The target was a toxin from Pasteurellaceae, with this sequence: MYKLSAQALRDQEKLFRYSISQFGVQQTESYFADLKHILNLLADFPTMGTSAEYIRGGLRMHTHQSHTIYYRIKADHIFIVRILHNQMNHKRYI

The starting antibody Fv, numbered sequentially along its heavy chain (HC) and light chain (LC), was: VH: QVQLQESGPGLVKPSQTLSLTCSFSGFSRDLREAGMGWIRQPSGKGLEWLAHIDGPNDKYYNPSLKSRLTISKDTSKNQVSLKITSVTAADTAVYFCAREIFFVNVPDSWGQGTLVTVSS VL: DIQMTQSTSSLSASVGDRVTITCRASQSIGFRLNWYQQKPGKAVKLLILWADVLASGVPSRFSGSGSGTDYTLTISSLQQEDFATYFCQQNYTSSWTFGQGTKLEIK

Backbone model:
Amino acid sequence: MYKLSAQALRDQEKLFRYSISQFGVQQTESYFADLKHILNLLADFPTMGTSAEYIRGGLRMHTHQSHTIYYRIKADHIFIVRILHNQMNHKRYI
Amino acid sequence: QVQLQESGPGLVKPSQTLSLTCSFSGFSRDLREAGMGWIRQPSGKGLEWLAHIDGPNDKYYNPSLKSRLTISKDTSKNQVSLKITSVTAADTAVYFCAREIFFVNVPDSWGQGTLVTVSS
Amino acid sequence: DIQMTQSTSSLSASVGDRVTITCRASQSIGFRLNWYQQKPGKAVKLLILWADVLASGVPSRFSGSGSGTDYTLTISSLQQEDFATYFCQQNYTSSWTFGQGTKLEIK
């Protein structure tokens, strides 16, 4: 099970708006279906990501295509902190 | 290419149950990730959203009509159905089914609509 | 329910004109505002989602704007094929509602 932070929800919204305008509906839907699948995999296998301790204690990350998912492991779920484009300065936005 | 076609009785008597079927094809692999819904339009009037059903089979109804509406999906037949109980003349409309954009649930592919008349 | 009001039911304009159609929500809807085009005998077409995002295959002369309660659809240079009825719709809540529509007639 995974839960999205308010900032991660806004991250997904910005990505969706950008992707629709650049690539159209069909390609955007495919990307978001794949993203949801990856979030479910991370929830099922929380240690499949790598450490992001250099940004903040307890933080983990997993890169999928052009974006990196930042999350924390909780007792019964993972908490998605941010979903950021790989070209951004991630330390500045976390 | 996504194709949607509504099918309905054309004429229904007051107090009866109106049953509608939407047949769909041309979806890429994962219909359960996109919502399907029903919208109606009385002659010369605006659009009214009725209900939708998403991939996990969660159902959402227009609150003003909720007690009379039942939406269902049969993925083996590529069909989404709507029932409206206890119809009156106010239920006379063109009924559309629509596919909703995944994630944001915005209707983007609509059928041509089917006219249903409620008359004694 | 959130009421969506299109104050103008009918609008006449000429080919080449800039046309603006307005839509007002009874409460703030956080830019969850969509625009549709309906022509007789044709399927309803999504033009704009989320206030200002152009849907695939929609000509660039269409644009949307607005926030809070007030939203607009703009056609920058009206074409013959743009005569239609235009609806706004909110999907901010699970109880989705449409405006009454604005019929655009080309002279």
């Amino acid at each position: 099970m995974y839960k999205l932070s308010a900032q991660a929800l806004r991250d997904q919204e910005k990505l969706f708006r950008y992707s629709i305008s650049q690539f159209g509906v069909q390609q955007t839907e495919s990307y978001f279906a794949d993203l949801k699948h990856i979030l479910n995999l991370l929830a099922d296998f929380p240690t499949m990501g790598t450490s992001a301790e250099y940004i903040r204690g307890g933080l983990r990350m997993h890169t999928h295509q052009s974006h990196t998912i930042y999350y924390r492991i909780k007792a019964d779920h993972i908490f998605i902190v941010r979903i950021l484009h790989n070209q951004m300065n991630h330390k500045r936005y976390i | 290419q996504v194709q949607l076609q509504e099918s309905g009785p054309g004429l229904v008597k007051p107090s009866q149950t109106l049953s509608l079927t939407c047949s769909f094809s041309g979806f890429s692999r994962d219909l359960r990730e996109a919502g399907m819904g029903w919208i109606r339009q009385p002659s010369g009037k605006g659009l009214e959203w009725l209900a939708h059903i998403d991939g996990p089979n969660d159902k959402y109804y227009n609150p003003s009509l909720k007690s009379r509406l039942t939406i269902s999906k049969d993925t083996s037949k590529n069909q989404v159905s709507l029932k409206i109980t206890s119809v009156t003349a106010a239920d006379t409309a063109v009924y559309f089914c629509a596919r909703e954009i995944f994630f944001v649930n915005v209707p983007d592919s609509w059928g041509q609509g089917t006219l249903v008349t409620v008359s004694s | 329910d959130i009421q969506m009001t299109q104050s103008t039911s009918s609008l006449s304009a000429s080919v080449g004109d800039r046309v603006t159609i307005t839509c007002r929500a009874s409460q703030s809807i956080g830019f969850r505002l969509n625009w549709y085009q309906q022509k007789p005998g044709k399927a309803v077409k999504l033009l704009i989602l989320w206030a200002d995002v152009l849907a695939s295959g929609v000509p660039s002369r269409f644009s949307g704007s607005g926030s809070g309660t007030d939203y607009t659809l703009t056609i920058s240079s009206l074409q013959q094929e743009d005569f239609a009825t235009y609806f706004c719709q909110q999907n901010y809540t699970s109880s989705w509602t449409f405006g009454q529509g604005t019929k655009l007639e080309i002279k």

All structures and binding effects were predicted from computer models, not measured.

The first trial put proline in place of LC Ser56, and the variant was predicted to bind worse than the starting design, which remained the template. The serine, in CDR-L2, had formed a hydrogen bond to the backbone of target Val25. Proline lacks a hydroxyl and restricts the loop, either of which could have mattered, but the variant could not be placed reliably on the target.

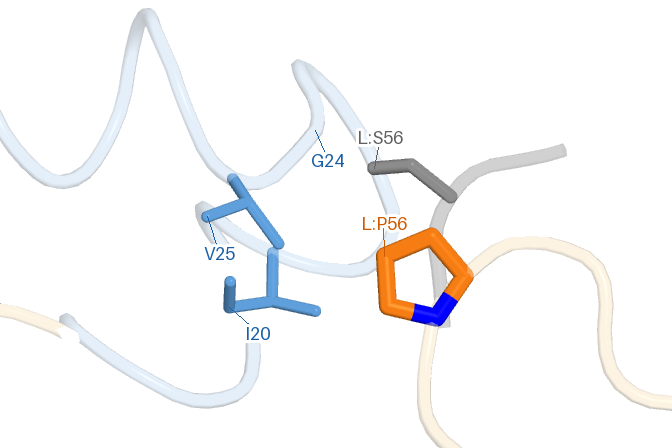
Proline (orange) in place of LC Ser56 (gray), with target Ile20, Gly24 and Val25 in blue. Here and below, any dashes link polar atoms that lie close in one sampled model; only those that persist from model to model count as bonds in the text.

With leucine in place of LC Val53, the binder of the second trial was predicted to bind far more tightly, and it became the template. In CDR-L2, valine had rested against target Arg17 and Ile20, whereas leucine met Arg17 and Phe16. The longer side chain probably improved hydrophobic packing around target Phe16, which LC Leu49 now also touched. This apparently outweighed several costs: HC Glu33 lost its salt bridge to target Lys36, LC Trp50 lost its backbone hydrogen bond to target Arg17, and HC Asp108 came near the like charge of target Glu29.

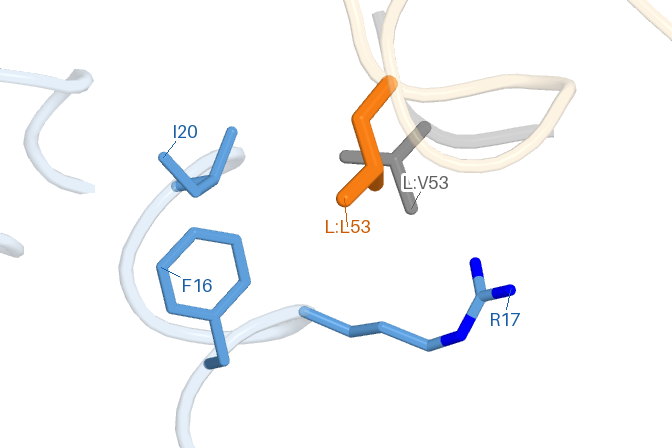
Leucine in place of LC Val53, with target Phe16, Arg17 and Ile20.

The third trial combined lysine in place of HC Arg29 with tyrosine in place of HC Phe102, which left predicted binding about as it was and the template unchanged. Neither basic residue at HC position 29 held a lasting contact. In CDR-H3, tyrosine preserved the backbone hydrogen bond to target Glu29 and the packing against target Glu29, Phe32 and Ala33, though not Lys36. The shared aromatic ring seemed sufficient.

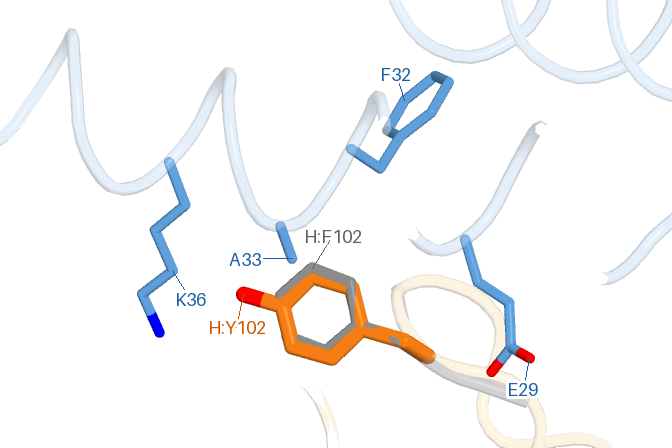
Tyrosine in place of HC Phe102, with target Glu29, Phe32, Ala33 and Lys36.

The fourth trial put phenylalanine in place of HC Glu33, tryptophan in place of both HC Phe103 and HC Val104, and lysine in place of LC Trp50. Predicted binding was, in short, far worse, and the template stood. The original residues, apart from HC Glu33, had all lain against target Phe16. Larger rings may have crowded that site while lysine removed aromatic surface, but no dependable structure emerged and no single substitution could be blamed.

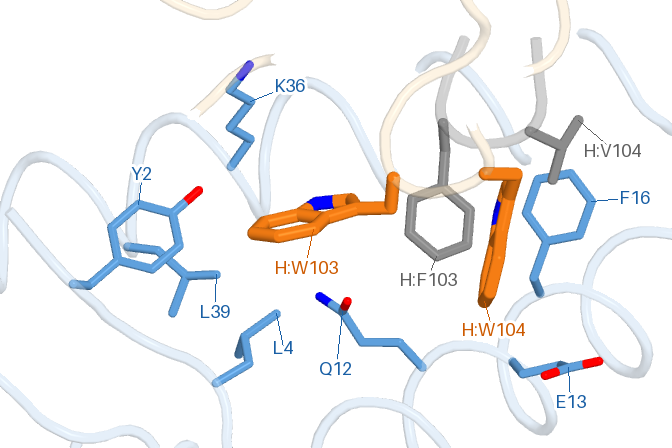
Tryptophan in place of HC Phe103 and Val104, with target residues including Gln12, Glu13 and Phe16.

In the fifth trial, leucine in place of HC Ser28 and phenylalanine in place of LC Leu53 greatly diminished binding, according to the model, and were not kept. HC Ser28 had no regular partner, while LC Leu53 had fitted against target Phe16 and Arg17. A rigid ring may have been too bulky there, although the variant's position on the target was too uncertain to tell.

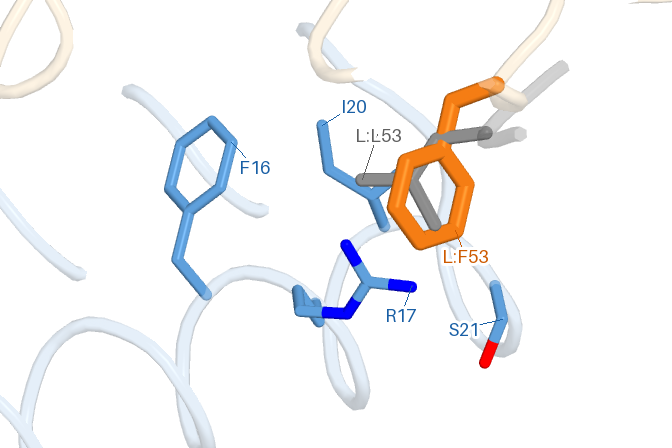
Phenylalanine in place of LC Leu53, with target Phe16, Arg17, Ile20 and Ser21.

The sixth trial paired methionine in place of HC Phe102 with phenylalanine in place of LC Leu53. Judged against the template, which was retained, its computed hold was far looser. Again no trustworthy complex resulted. Suspicion fell on LC Phe53, common to this trial and the fifth, but it was never tested alone, and methionine also removed a ring that had covered target Glu29, Phe32, Ala33 and Lys36.

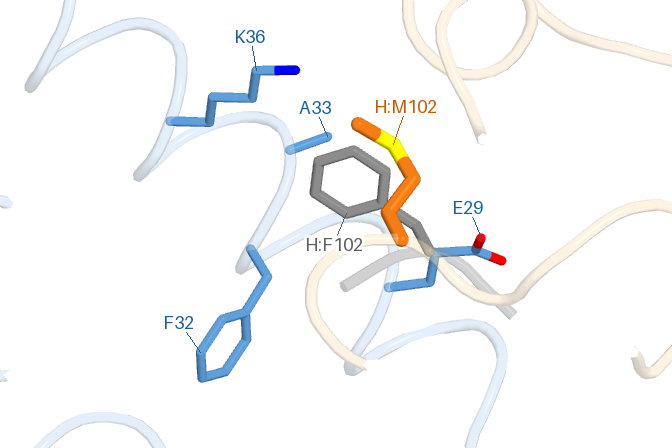
Methionine in place of HC Phe102, with target Glu29, Phe32, Ala33 and Lys36.

Given alanine in place of HC Asp30 and threonine in place of HC Leu31 in the seventh trial, the binder was expected to bind better, and it became the template. The aspartate, in CDR-H1, had only grazed target Ala33, whereas alanine settled against target Glu29. Removing a negative charge beside this acidic residue plausibly helped. HC position 31 had no consistent contact before or after, but its contribution was not separated.

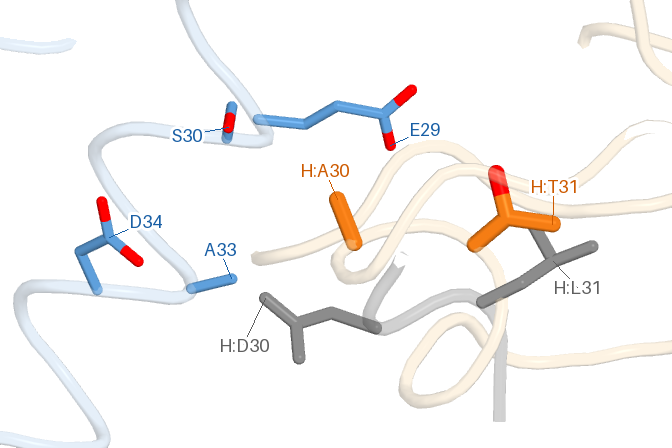
Alanine and threonine in place of HC Asp30 and Leu31, with target Glu29, Ser30, Ala33 and Asp34.

The eighth trial introduced histidine in place of HC Arg29, arginine in place of HC Phe103, alanine in place of LC Asp52 and tyrosine in place of LC Ser56. So altered, the binder was predicted to bind far more loosely, and the set was dropped. In the template, salt bridges joined HC Arg29 to target Asp34 and LC Asp52 to target Arg17. HC Phe103 lay against target Gln12, Phe16 and Phe32, and LC Ser56 bonded to target Val25. Disturbing all these together probably cost too much, though the new contacts could not be established.

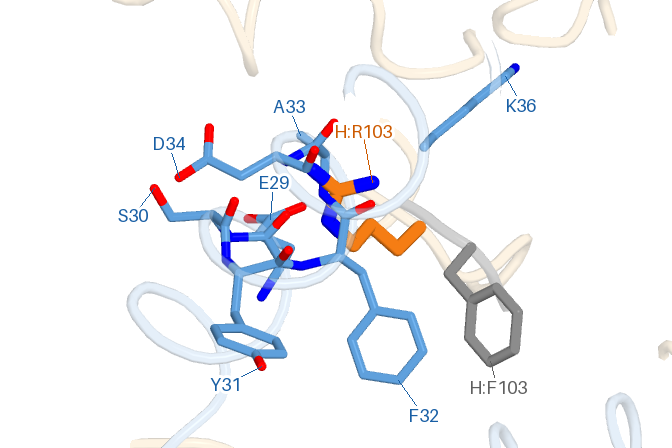
Arginine in place of HC Phe103, laid onto the template's pose, with target residues including Glu29, Phe32 and Lys36.

Leucine in place of LC Ser56, in the ninth trial, reduced predicted binding and was not adopted. It exchanged the hydrogen bond to the backbone of target Val25 for packing against target Gly24. Although HC Asp108 no longer sat near target Glu29, the result suggested, as proline had, that a small polar side chain suited this position.

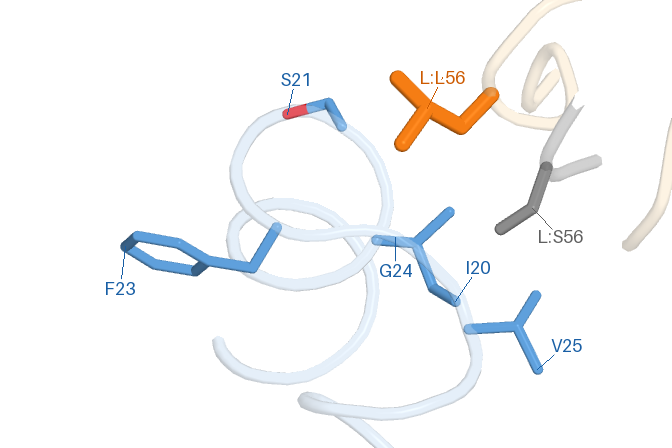
Leucine in place of LC Ser56, with target residues including Gly24 and Val25.

The tenth trial put threonine in place of HC Val104 and arginine in place of LC Trp96. The prediction was, in a word, worse, so the template stayed. Threonine touched target Phe16 as valine had, and HC Ala30 gained contact with target Ser30. A hydroxyl may have suited the target's ring less well than a methyl group. However, an indirect effect of LC position 96, where neither residue engaged the target steadily, remained possible.

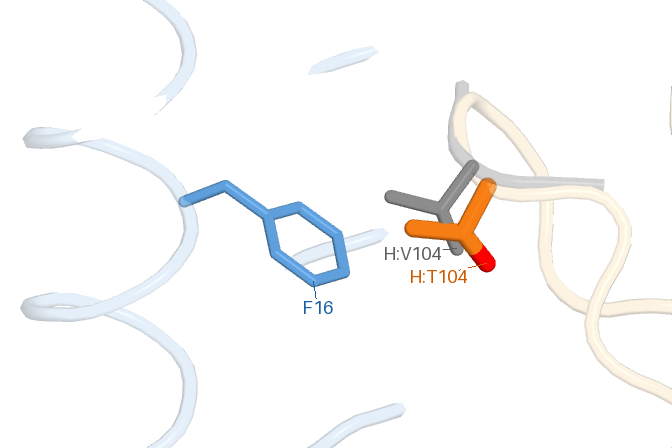
Threonine in place of HC Val104, with target Phe16.

The eleventh trial put aspartate in place of HC Pro56, histidine in place of LC Phe31, and lysine in place of both LC Arg32 and LC Trp96. The model indicated enhanced binding, and all four entered the template. Where proline in CDR-H2 had lacked a partner, aspartate formed a salt bridge with target Lys36, as HC Glu33 once more did. LC Lys32 preserved the bridge to target Glu13, LC His31 only brushed target Arg17 where phenylalanine had packed, and LC position 96 still made no stable contact.

Elsewhere, LC Trp50 regained its backbone hydrogen bond to target Arg17, HC Asp108 left the vicinity of target Glu29, and LC Ser56 lost its bond to target Val25. Charge pairing at target Lys36 was a plausible source of the gain, but no variant isolated it.

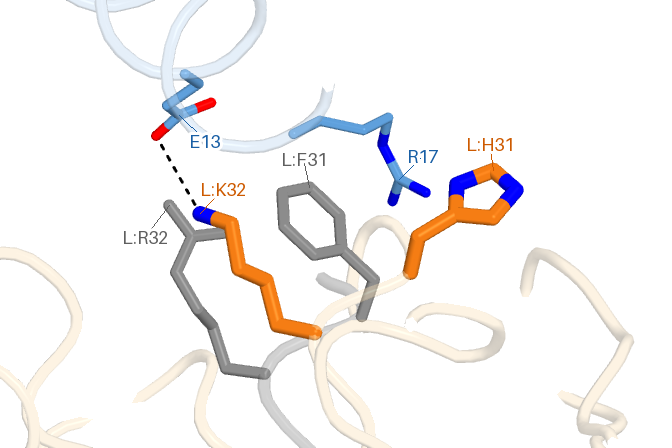
Lysine in place of LC Arg32 and histidine in place of LC Phe31, with target Glu13 and Arg17.

The twelfth trial tested aspartate in place of HC Glu100 with arginine in place of HC Phe103. Its modelled hold was far looser than the template's, and neither was kept. Both acids merely skimmed target Glu29. Arginine hydrogen-bonded to target Gln12 and still lay against Phe16 and Phe32, but packing was lost between LC Leu49 and target Phe16 and between LC Trp50 and target Glu13. A charge placed among aromatic rings was the likelier cause, consistent with the eighth trial, though unproven.

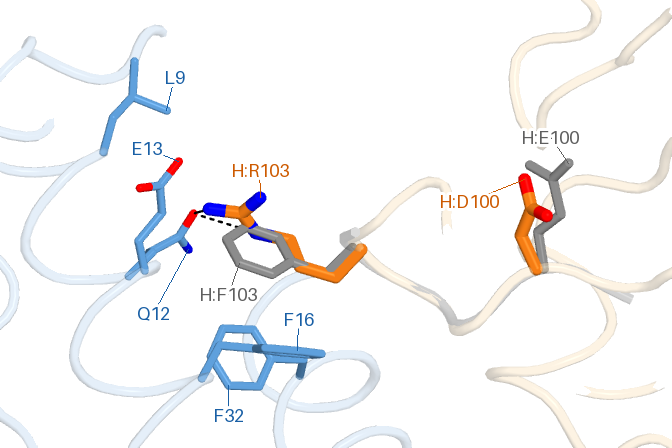
Arginine in place of HC Phe103 and aspartate in place of HC Glu100, with target residues including Gln12, Phe16 and Phe32.

Given tyrosine in place of HC Phe102 and glutamate in place of LC His31, the binder of the thirteenth trial was expected to bind much the same, and the template remained. Tyrosine reproduced the phenylalanine's contacts, while glutamate gave up a marginal touch on target Arg17. HC Glu33 gained packing against target Lys36 and HC Ala30 lost it against target Glu29, changes that perhaps offset each other.

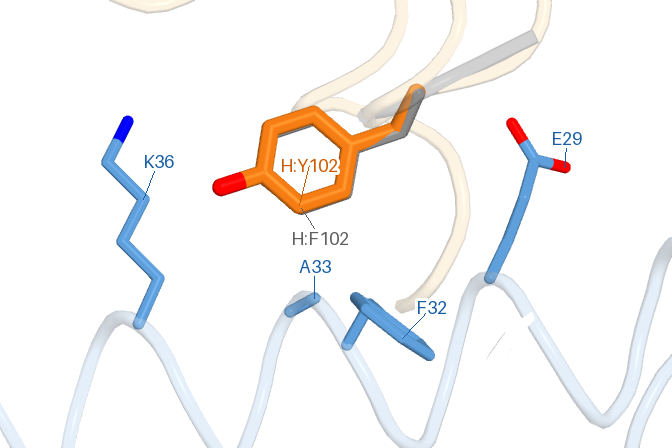
Tyrosine in place of HC Phe102, beside target Glu29, Phe32, Ala33 and Lys36.

With tyrosine in place of HC Phe102 as the sole substitution in the fourteenth trial, the binder was predicted to bind about as before, and phenylalanine was retained. The backbone hydrogen bond to target Glu29 persisted, as did packing against target Glu29, Phe32, Ala33 and Lys36. The hydroxyl apparently added little, which implied that LC Glu31 had also been nearly neutral.

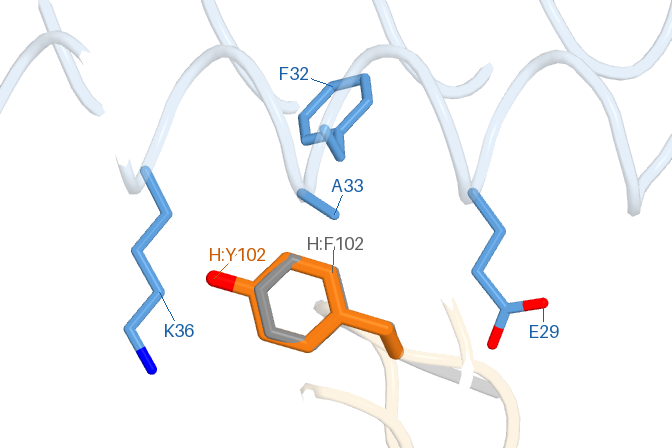
Tyrosine in place of HC Phe102, shown with target Glu29, Phe32, Ala33 and Lys36.

In the fifteenth trial, histidine in place of LC Ala55 left computed binding essentially unchanged and was not carried forward. Alanine had made no sustained contact, and histidine only just reached target Val25, suggesting a tolerant position at the edge of the interface.

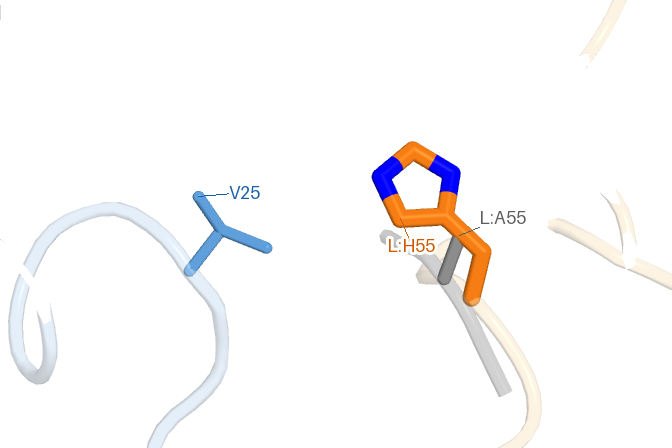
Histidine in place of LC Ala55, with target Val25.

The best design was therefore that of the eleventh trial, predicted to bind far better than the start through a confidently modelled interface. It carried HC Ala30, Thr31 and Asp56 together with LC His31, Lys32, Leu53 and Lys96.

Its sequence was: VH: QVQLQESGPGLVKPSQTLSLTCSFSGFSRATREAGMGWIRQPSGKGLEWLAHIDGDNDKYYNPSLKSRLTISKDTSKNQVSLKITSVTAADTAVYFCAREIFFVNVPDSWGQGTLVTVSS VL: DIQMTQSTSSLSASVGDRVTITCRASQSIGHKLNWYQQKPGKAVKLLILWADLLASGVPSRFSGSGSGTDYTLTISSLQQEDFATYFCQQNYTSSKTFGQGTKLEIK

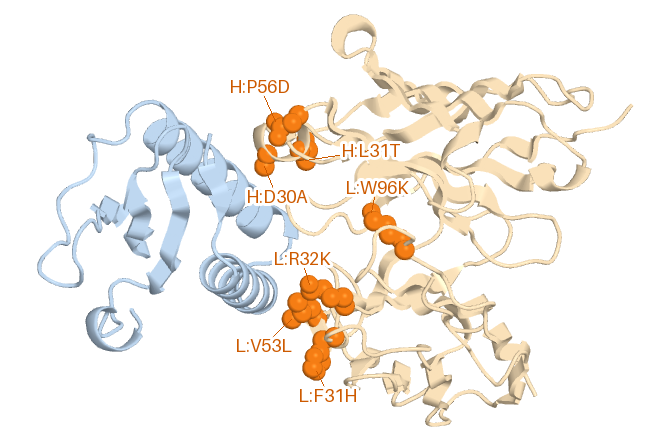
The final complex, with the target pale blue, the binder pale orange and side chains differing from the start as orange spheres.

The predictions favored a hydrophobic core on the target's helices. HC Ile101, Phe103 and Val104 and LC Leu49 and Trp50 surrounded target Phe16, while either phenylalanine or tyrosine at HC position 102 covered target Phe32 and its neighbors. Leucine was the preferred side chain at LC position 53, where it finally lay against target Arg17 and Ile20.

Around this core they favored complementary charges: HC Glu33 and Asp56 for target Lys36, HC Arg99 for target Glu29, LC Lys32 for target Glu13, and LC Asp52 for target Arg17. A small neutral residue at HC position 30 also appeared suitable. They disfavored proline or leucine in place of LC Ser56 and, on the evidence of combined substitutions only, phenylalanine at LC position 53, arginine at HC position 103, and added bulk or polarity against target Phe16.